# Mutating a minibinder against a Patescibacteria phosphohydrolase

Target, a phosphohydrolase from the Patescibacteria group: MTRDEAYNLLSQHIVNQNLIKHMLATEAVMRALCKRLLQNPSVQVLDNWGLVGLLHDLDYEMAKEAPEKHGLISKDLLTGKISEPQIYAIMAHNSKYTKVEPKSALDWSIACCDELTGLIVASALIHPDKKLSSINAEFVMKRFREKNFAKGANRKSIERCKEKLGIELEEFIEINLEAMQEIAPILGL

Starting minibinder, 65 residues: MTKEEIIEYLDELQESKDGFEGYLYGMVEAKISDNLEDMTAEEVLEKAKEIDEDLYEEIIEYFNK

Predicted starting complex, target first:
Amino acid sequence: MTRDEAYNLLSQHIVNQNLIKHMLATEAVMRALCKRLLQNPSVQVLDNWGLVGLLHDLDYEMAKEAPEKHGLISKDLLTGKISEPQIYAIMAHNSKYTKVEPKSALDWSIACCDELTGLIVASALIHPDKKLSSINAEFVMKRFREKNFAKGANRKSIERCKEKLGIELEEFIEINLEAMQEIAPILGL
Amino acid sequence: MTKEEIIEYLDELQESKDGFEGYLYGMVEAKISDNLEDMTAEEVLEKAKEIDEDLYEEIIEYFNK
Repeated sequence: MTRDEAYNLLSQHIVNQNLIKHMLATEAVMRALCKRLLQNPSVQVLDNWGLVGLLHDLDYEMAKEAPEKHGLISKDLLTGKISEPQIYAIMAHNSKYTKVEPKSALDWSIACCDELTGLIVASALIHPDKKLSSINAEFVMKRFREKNFAKGANRKSIERCKEKLGIELEEFIEINLEAMQEIAPILGL
Repeated sequence: MTKEEIIEYLDELQESKDGFEGYLYGMVEAKISDNLEDMTAEEVLEKAKEIDEDLYEEIIEYFNK
């Protein structure tokens, strides 16, 4: 499946603009994590990791009334369109409901970065300039350590980047932030 | 509904632990955090609506059930 085909499929199932922006941010972060974790990944491998990010919440609006189906509906929509490892990663990002545990670096990348995007957005918006370009990893790290700030960003899940990916937390934050900064105009930040 | 009830509900929603929930509610918290003490419940709801109309409708439905 090409990115253009994936975006067309996304636009058929998602109308909420904030959700689209979240999925675009996650695509950018997944491509950056692929570059960090794999040695000289091909364009195809980068695209495969990006598509996991772009599509990970494809069924969110359909599953809103049945959260136990979040990930399972995406599997039905994506079977035959993307690879089984990509579908597995999408299902594993919501392991609480799907009971699919992350295993690979692909799985753990989406599981760790998914919740960090919200903390980064909140960090940019609390800054007086209201822009991603005005913050750095140290600023975001301070916000991360403030337990009452952006409570929806599960710090324990994000911190598994060290154990599961071999990336220290500050570097993980830097990778995520820089990837989001590269697409800041699309995010409206 | 009171301002405190709205904030408590948003905190509960964030604990559902979907990455989009964190993305969405982080924006709301950032928009209201500087002025929260001076805001009315109605003003908090207006900020939620400006950020995400689906979130606003969810809040209204929860408190009007």

The site was mostly helical. The binder's second helix lay across target residues Asn18, Leu19, His22 and Tyr60 and the stretch from Thr117 to Leu125. Its first helix reached the target loop carrying Lys151 and Gly152, while the junction of its third and fourth helices met the target's Asn16 and Asn18.

Every structure and outcome here was computed, and nothing was measured. Each round mutated the best design so far, the incumbent, and was compared against it.

## Round 1: I51F

I51F, in the binder's third helix, was computed to be unfavorable. Ile51 had hydrogen-bonded to target Asn18 through its backbone, a bond phenylalanine could also make in principle. Yet the variant could not be placed reliably on the target, suggesting that the ring was hard to accommodate. The starting design remained the incumbent.

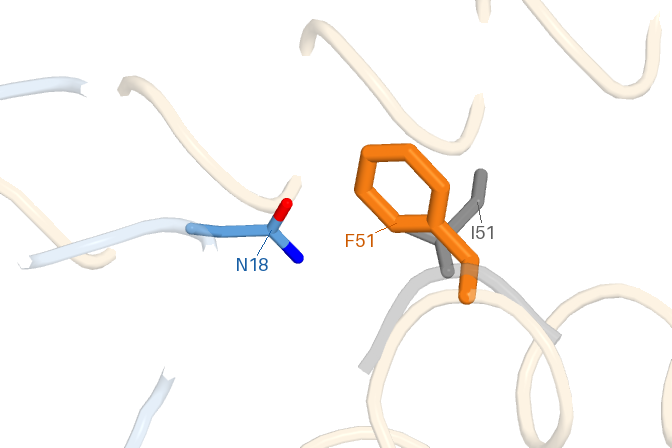
I51F beside target Asn18, with the old side chain in gray, the new one in orange and the target in blue. Only one of the repeated predictions is pictured each time, with dashes for its possible hydrogen bonds; the description keeps to bonds found in a majority of the models.

## Round 2: A30V/D54E

The pair A30V/D54E was computed to be unfavorable and was dropped. Binder Ala30, in the second helix, had rested against target Ala122 and Leu125, while Asp54, in the fourth, had hydrogen-bonded to target Asn16. No dependable bound structure emerged. Branched valine may have crowded a close fit, but this round could not separate the mutations.

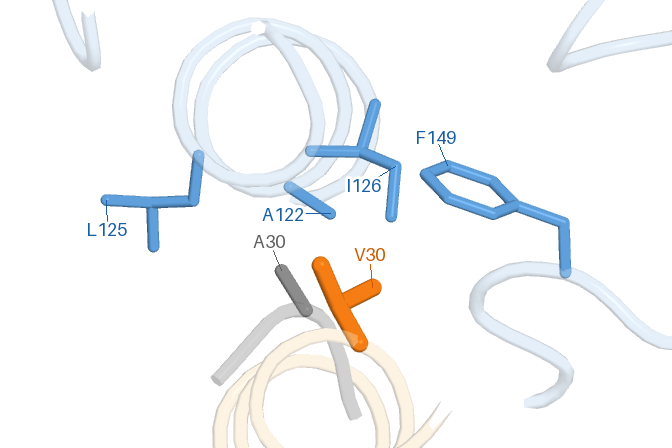
A30V with target Ala122, Leu125, Ile126 and Phe149.

## Round 3: K17Y

For K17Y, in the loop after the binder's first helix, the computed effect was neutral. Lys17 had made no lasting contact, whereas the tyrosine lay against target Pro67 and Tyr97. Extra contact alone brought no clear benefit, and the incumbent stayed.

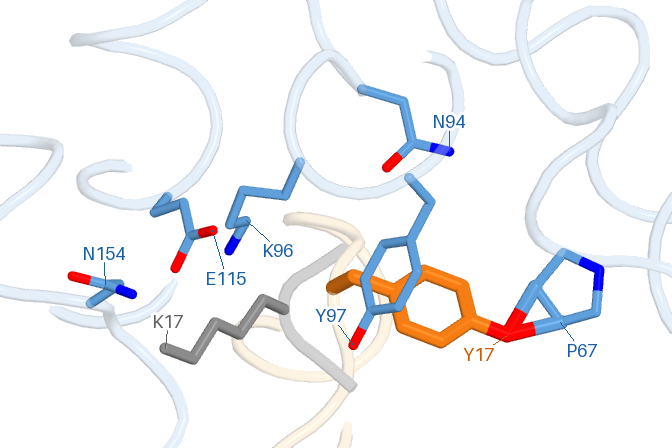
K17Y among target residues including Pro67 and Tyr97.

## Round 4: A30F/D34N

Together, A30F and D34N were computed to be unfavorable, so neither was kept. Binder Asp34, in the loop after the second helix, had only grazed target Ile126, while Ala30 had sat against target Ala122 and Leu125. Replacing that methyl group with a much larger side chain seemed the likelier problem, although the complex was too uncertain to show it.

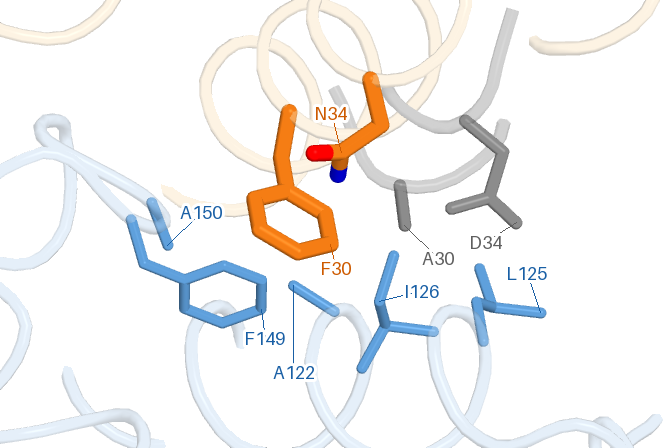
A30F/D34N overlaid on the earlier design's pose, near target Ala122, Leu125 and Ile126.

## Round 5: K17I/S33D

K17I/S33D was also computed to be unfavorable, leaving the incumbent in place. Binder Lys17 had lacked a steady partner, and Ser33, ending the second helix, had merely brushed target Ile126. These sparse contacts did not explain why the variant found no convincing position on the target.

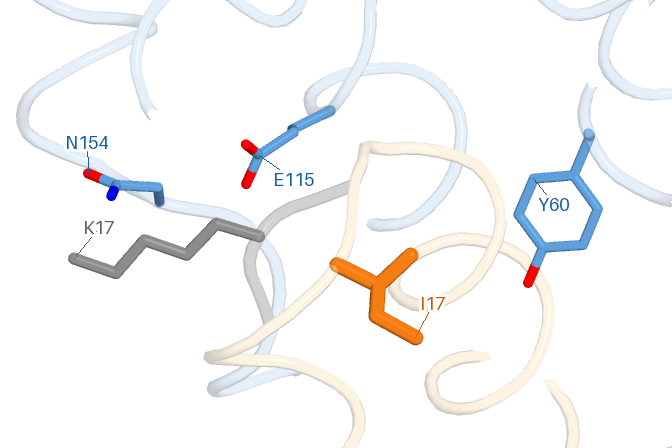
K17I with target Tyr60, Glu115 and Asn154.

## Round 6: F20N

F20N, early in the binder's second helix, was computed to be strongly unfavorable and was discarded. Phe20 had nestled among target Asn18, Leu19, His22 and Tyr60. With asparagine, the modelled complex became unreliable, probably because a small polar amide could not replace the ring's broad nonpolar surface.

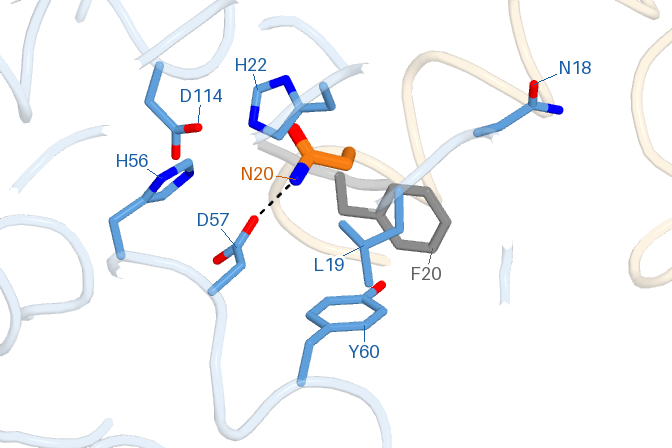
F20N among target residues including Asn18, Leu19, His22 and Tyr60.

## Round 7: K17A/I51V

The combination K17A/I51V was computed to be strongly favorable and became the incumbent. Binder Ala17 now touched target Gly152, where lysine had made no steady contact, and Val51 preserved the backbone hydrogen bond to target Asn18. Alanine may have let the two loops approach closely, and the shorter valine may have eased the third helix's fit. Neither mutation was tested alone, so the gain belonged to the pair.

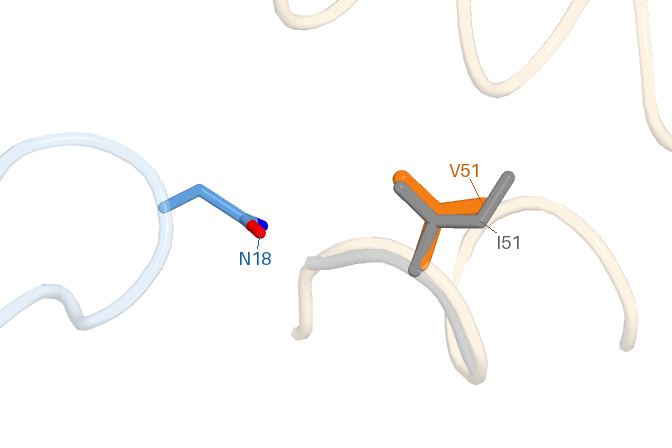
I51V next to target Asn18.

## Round 8: M27Q

Midway along the binder's second helix, M27Q was computed to be favorable. Met27 had leaned on target Asn18, Val121 and Leu125. Glutamine kept the contacts with Val121 and Leu125 and formed a hydrogen bond to Asn18. Its methylene groups and amide tip plausibly suited this border between nonpolar and polar surface. The mutation joined K17A/I51V in the incumbent.

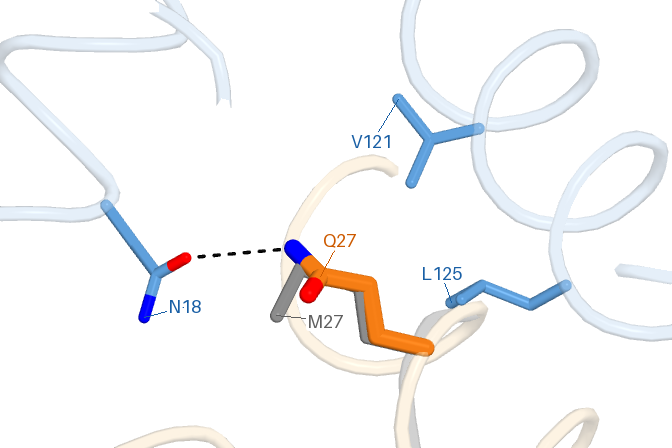
M27Q with target Asn18, Val121 and Leu125.

## Round 9: D54E

On its own, D54E was computed to be neutral and was not adopted. The longer binder side chain retained the hydrogen bond to target Asn16 and added a salt bridge to Lys64, but also approached the negatively charged Glu61. Attraction and repulsion may have cancelled. This pointed to A30V as the liability in round 2, though the incumbent had since changed.

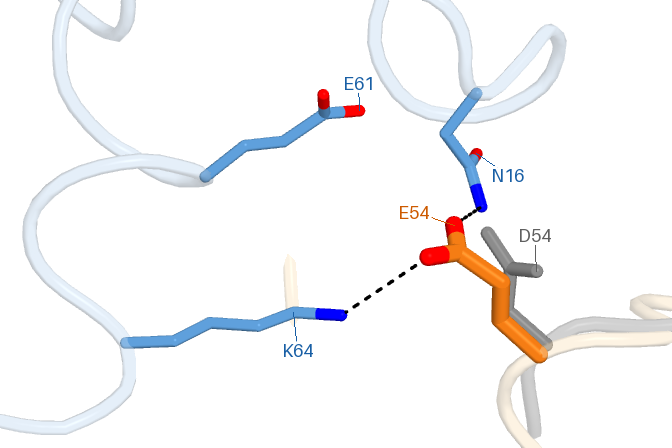
D54E with target Asn16, Glu61 and Lys64.

## Round 10: Y23L

Y23L, in the binder's second helix, was computed to be strongly unfavorable. Tyr23 had spanned target Asn18, Lys21, His22, Thr117, Gly118 and Val121. Leucine kept only Gly118 of these and met Glu115 and Ala153 instead.

Elsewhere, binder Gln14 lost its hydrogen bond to the backbone of target Gly152, Ala17 lost contact with the same glycine, and Gln27 lost its bond to target Asn18. A new hydrogen bond from binder Asp18 to target Tyr97 did not compensate. Such scattered changes suggested that the tyrosine helped seat the whole binder, and the incumbent retained it.

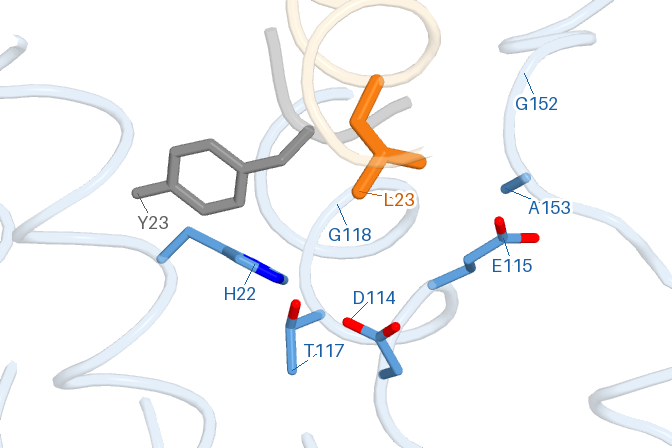
Y23L among target residues including His22, Glu115, Gly118 and Ala153.

## Round 11: D18E/Y23L

A strongly unfavorable result was likewise computed for D18E/Y23L. Binder Asp18, in the first loop, had lain near the like-charged target Glu115. Glutamate formed a salt bridge with target Lys96 instead, and binder Asp54 gained one with target Lys64. However, Leu23 shifted as before, and the same losses at binder Gln14, Ala17 and Gln27 recurred. Added charge pairs apparently could not replace the aromatic ring, and the incumbent stood.

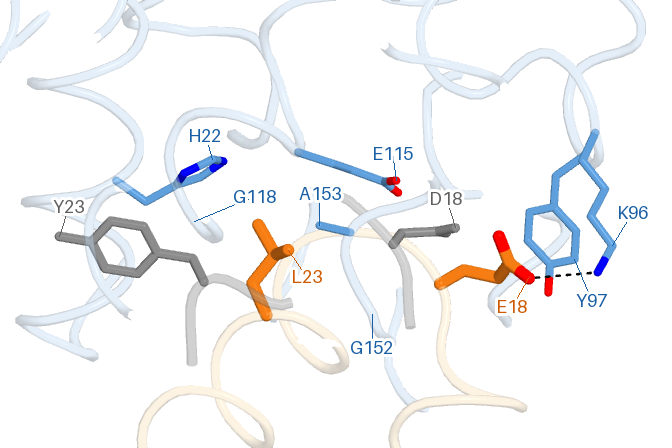
D18E/Y23L with target residues including His22, Lys96, Glu115 and Gly118.

## Round 12: D18E/D34S

D18E/D34S was computed to make little difference and was set aside. Binder Glu18 again paired with target Lys96, but Ser34 gave up the salt bridge that Asp34 made to target Lys130 in the incumbent. One charge pair may simply have replaced another. The result also supported Y23L as the main cost in round 11.

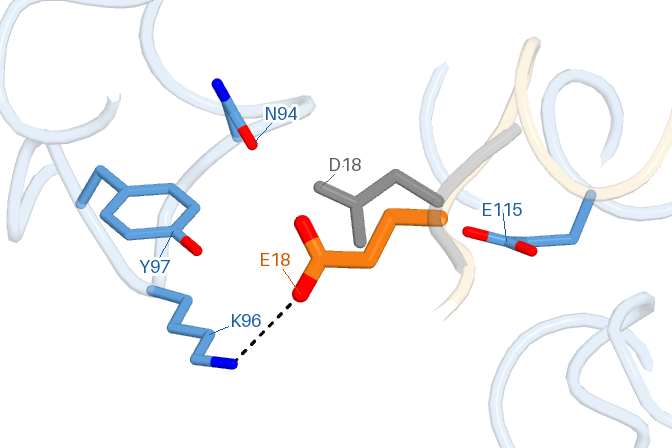
D18E with target Asn94, Lys96, Tyr97 and Glu115.

## Round 13: V51F

V51F was computed to be strongly unfavorable, so valine stayed. Binder Val51 had made the backbone hydrogen bond to target Asn18, and phenylalanine again left the binder without a well-defined placement. Seeing this in two backgrounds strengthened the inference that the position had little room for a ring.

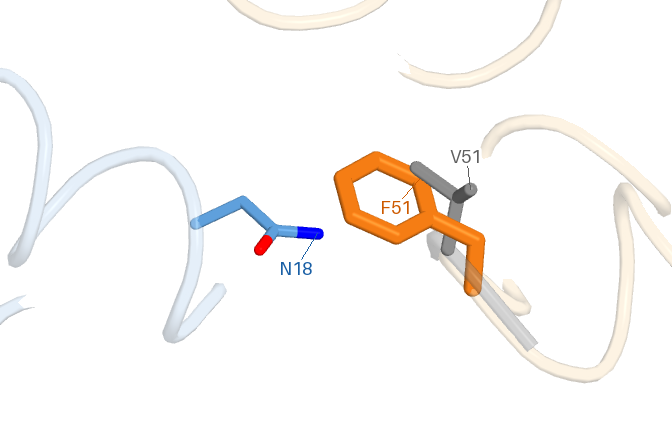
V51F beside target Asn18.

## Round 14: E15D/K31L

The computed effect of E15D/K31L was neutral. In the binder's first helix, Asp15 formed a salt bridge to target Lys151, where Glu15 had had no regular partner. In the second, Leu31 settled against target Leu125 and Lys130, whereas Lys31 had only skimmed Leu125. The contacts did not explain the lack of gain, and neither mutation was carried forward.

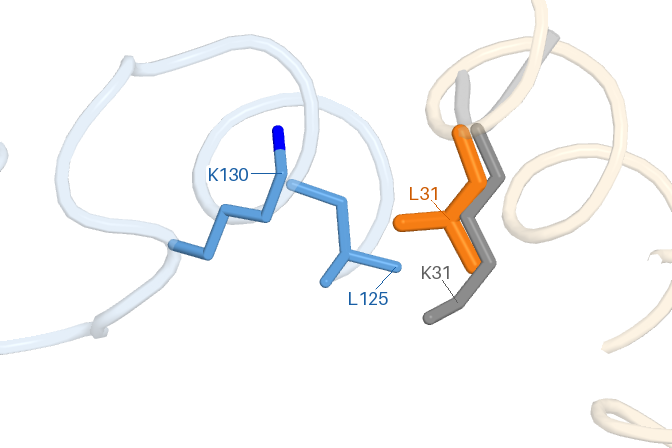
K31L with target Leu125 and Lys130.

## Round 15: G26F/D54L

G26F/D54L was computed to be strongly unfavorable and was rejected. Binder Gly26, in the second helix, had made only glancing contact with target Ala122. Phenylalanine pressed against target Gly118, Ala150, Gly152 and Ala153, while binder Leu54 gave up the hydrogen bond to target Asn16.

Also lost were the hydrogen bonds from binder Gln14 to the target Lys151 backbone and from binder Gln27 to target Asn18, along with Ala17's contact with target Gly152. The ring may have wedged the surfaces apart, but the missing aspartate could also have contributed.

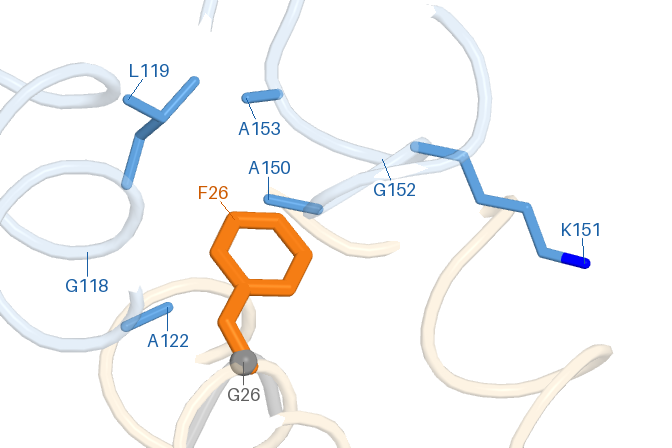
G26F among target residues including Gly118, Ala122, Ala150 and Gly152.

## Round 16: Y23L/D34S

With Y23L/D34S, the change was computed to be strongly unfavorable, and the incumbent held. Binder Leu23 again traded tyrosine's wide footprint for target Glu115, Gly118 and Ala153, and Ser34 lost the salt bridge to target Lys130. Binder Asp18 gained a hydrogen bond to target Tyr97, but Gln14 and Ala17 lost their links to target Gly152, and Glu21 its hydrogen bond to target Tyr60. Since D34S had been tolerated in round 12, Y23L was the likely cause.

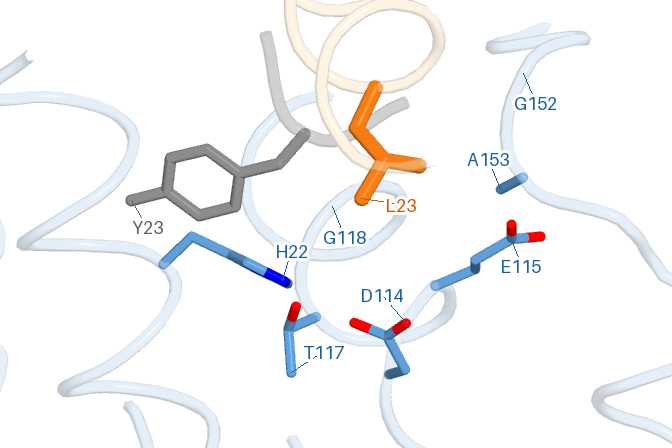
Y23L near target residues including Glu115, Gly118, Gly152 and Ala153.

## Round 17: F20T

F20T was computed to be strongly unfavorable and was not kept. Binder Thr20 hydrogen-bonded to target Asp57 and still touched Tyr60, but no longer reached Asn18, Leu19 or His22. Binder Leu24, Val51 and Asp54 picked up contacts, while Ala17, Glu21 and Tyr23 lost interactions with target Gly152, Tyr60 and Lys21, respectively. As with asparagine, a small polar side chain seemed a poor substitute for the ring.

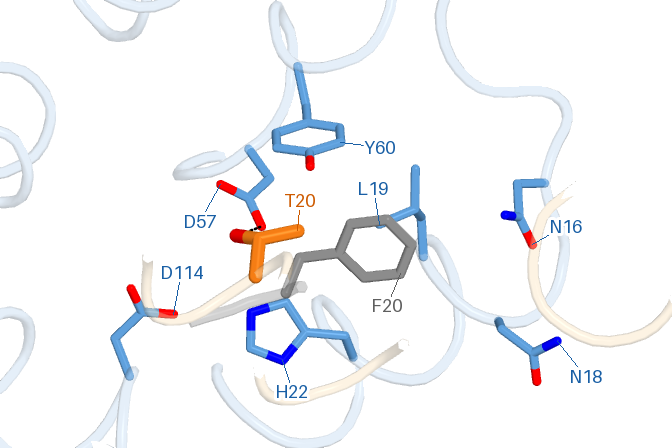
F20T among target residues including Leu19, His22, Asp57 and Tyr60.

## The best design and what this target wants

The best design was the incumbent from round 8, K17A/M27Q/I51V. It was computed to be strongly favorable relative to the start, with a confidently predicted interface.

Final sequence: MTKEEIIEYLDELQESADGFEGYLYGQVEAKISDNLEDMTAEEVLEKAKEVDEDLYEEIIEYFNK

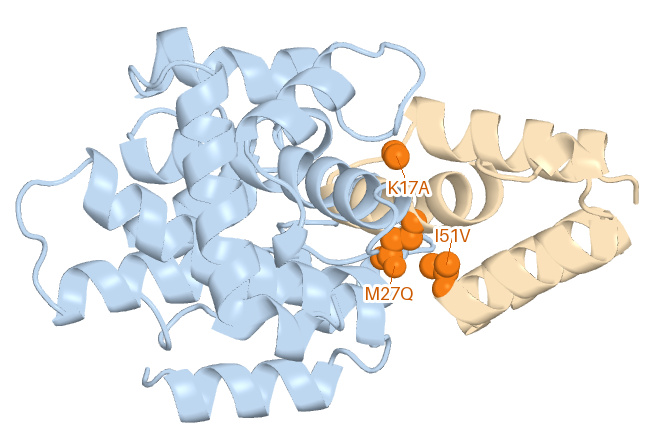
The whole final complex, with the target in pale blue, the binder in pale orange and the mutated side chains as orange spheres.

The predictions favored an interface carried by two aromatic residues on the binder's second helix: Phe20 against target Leu19, His22 and Tyr60, and Tyr23 reaching from target His22 to Val121. At binder position 27, they preferred glutamine, which combined nonpolar packing with a hydrogen bond to target Asn18. Around this center, binder Asp52 and Asp54 hydrogen-bonded to target Asn16, while binder Asp11 and Gln14 engaged the target's Lys151 loop.

Elsewhere in the binder, the predictions favored compact side chains: Ala17 and Val51 as a pair, and probably Gly26 and Ala30, which were changed only in double mutants. They argued against small polar residues at 20, leucine at 23 and phenylalanine at 51. Extra salt bridges at the edges brought no clear predicted gain, so the priority was to preserve the aromatic pair and leave room for a close fit.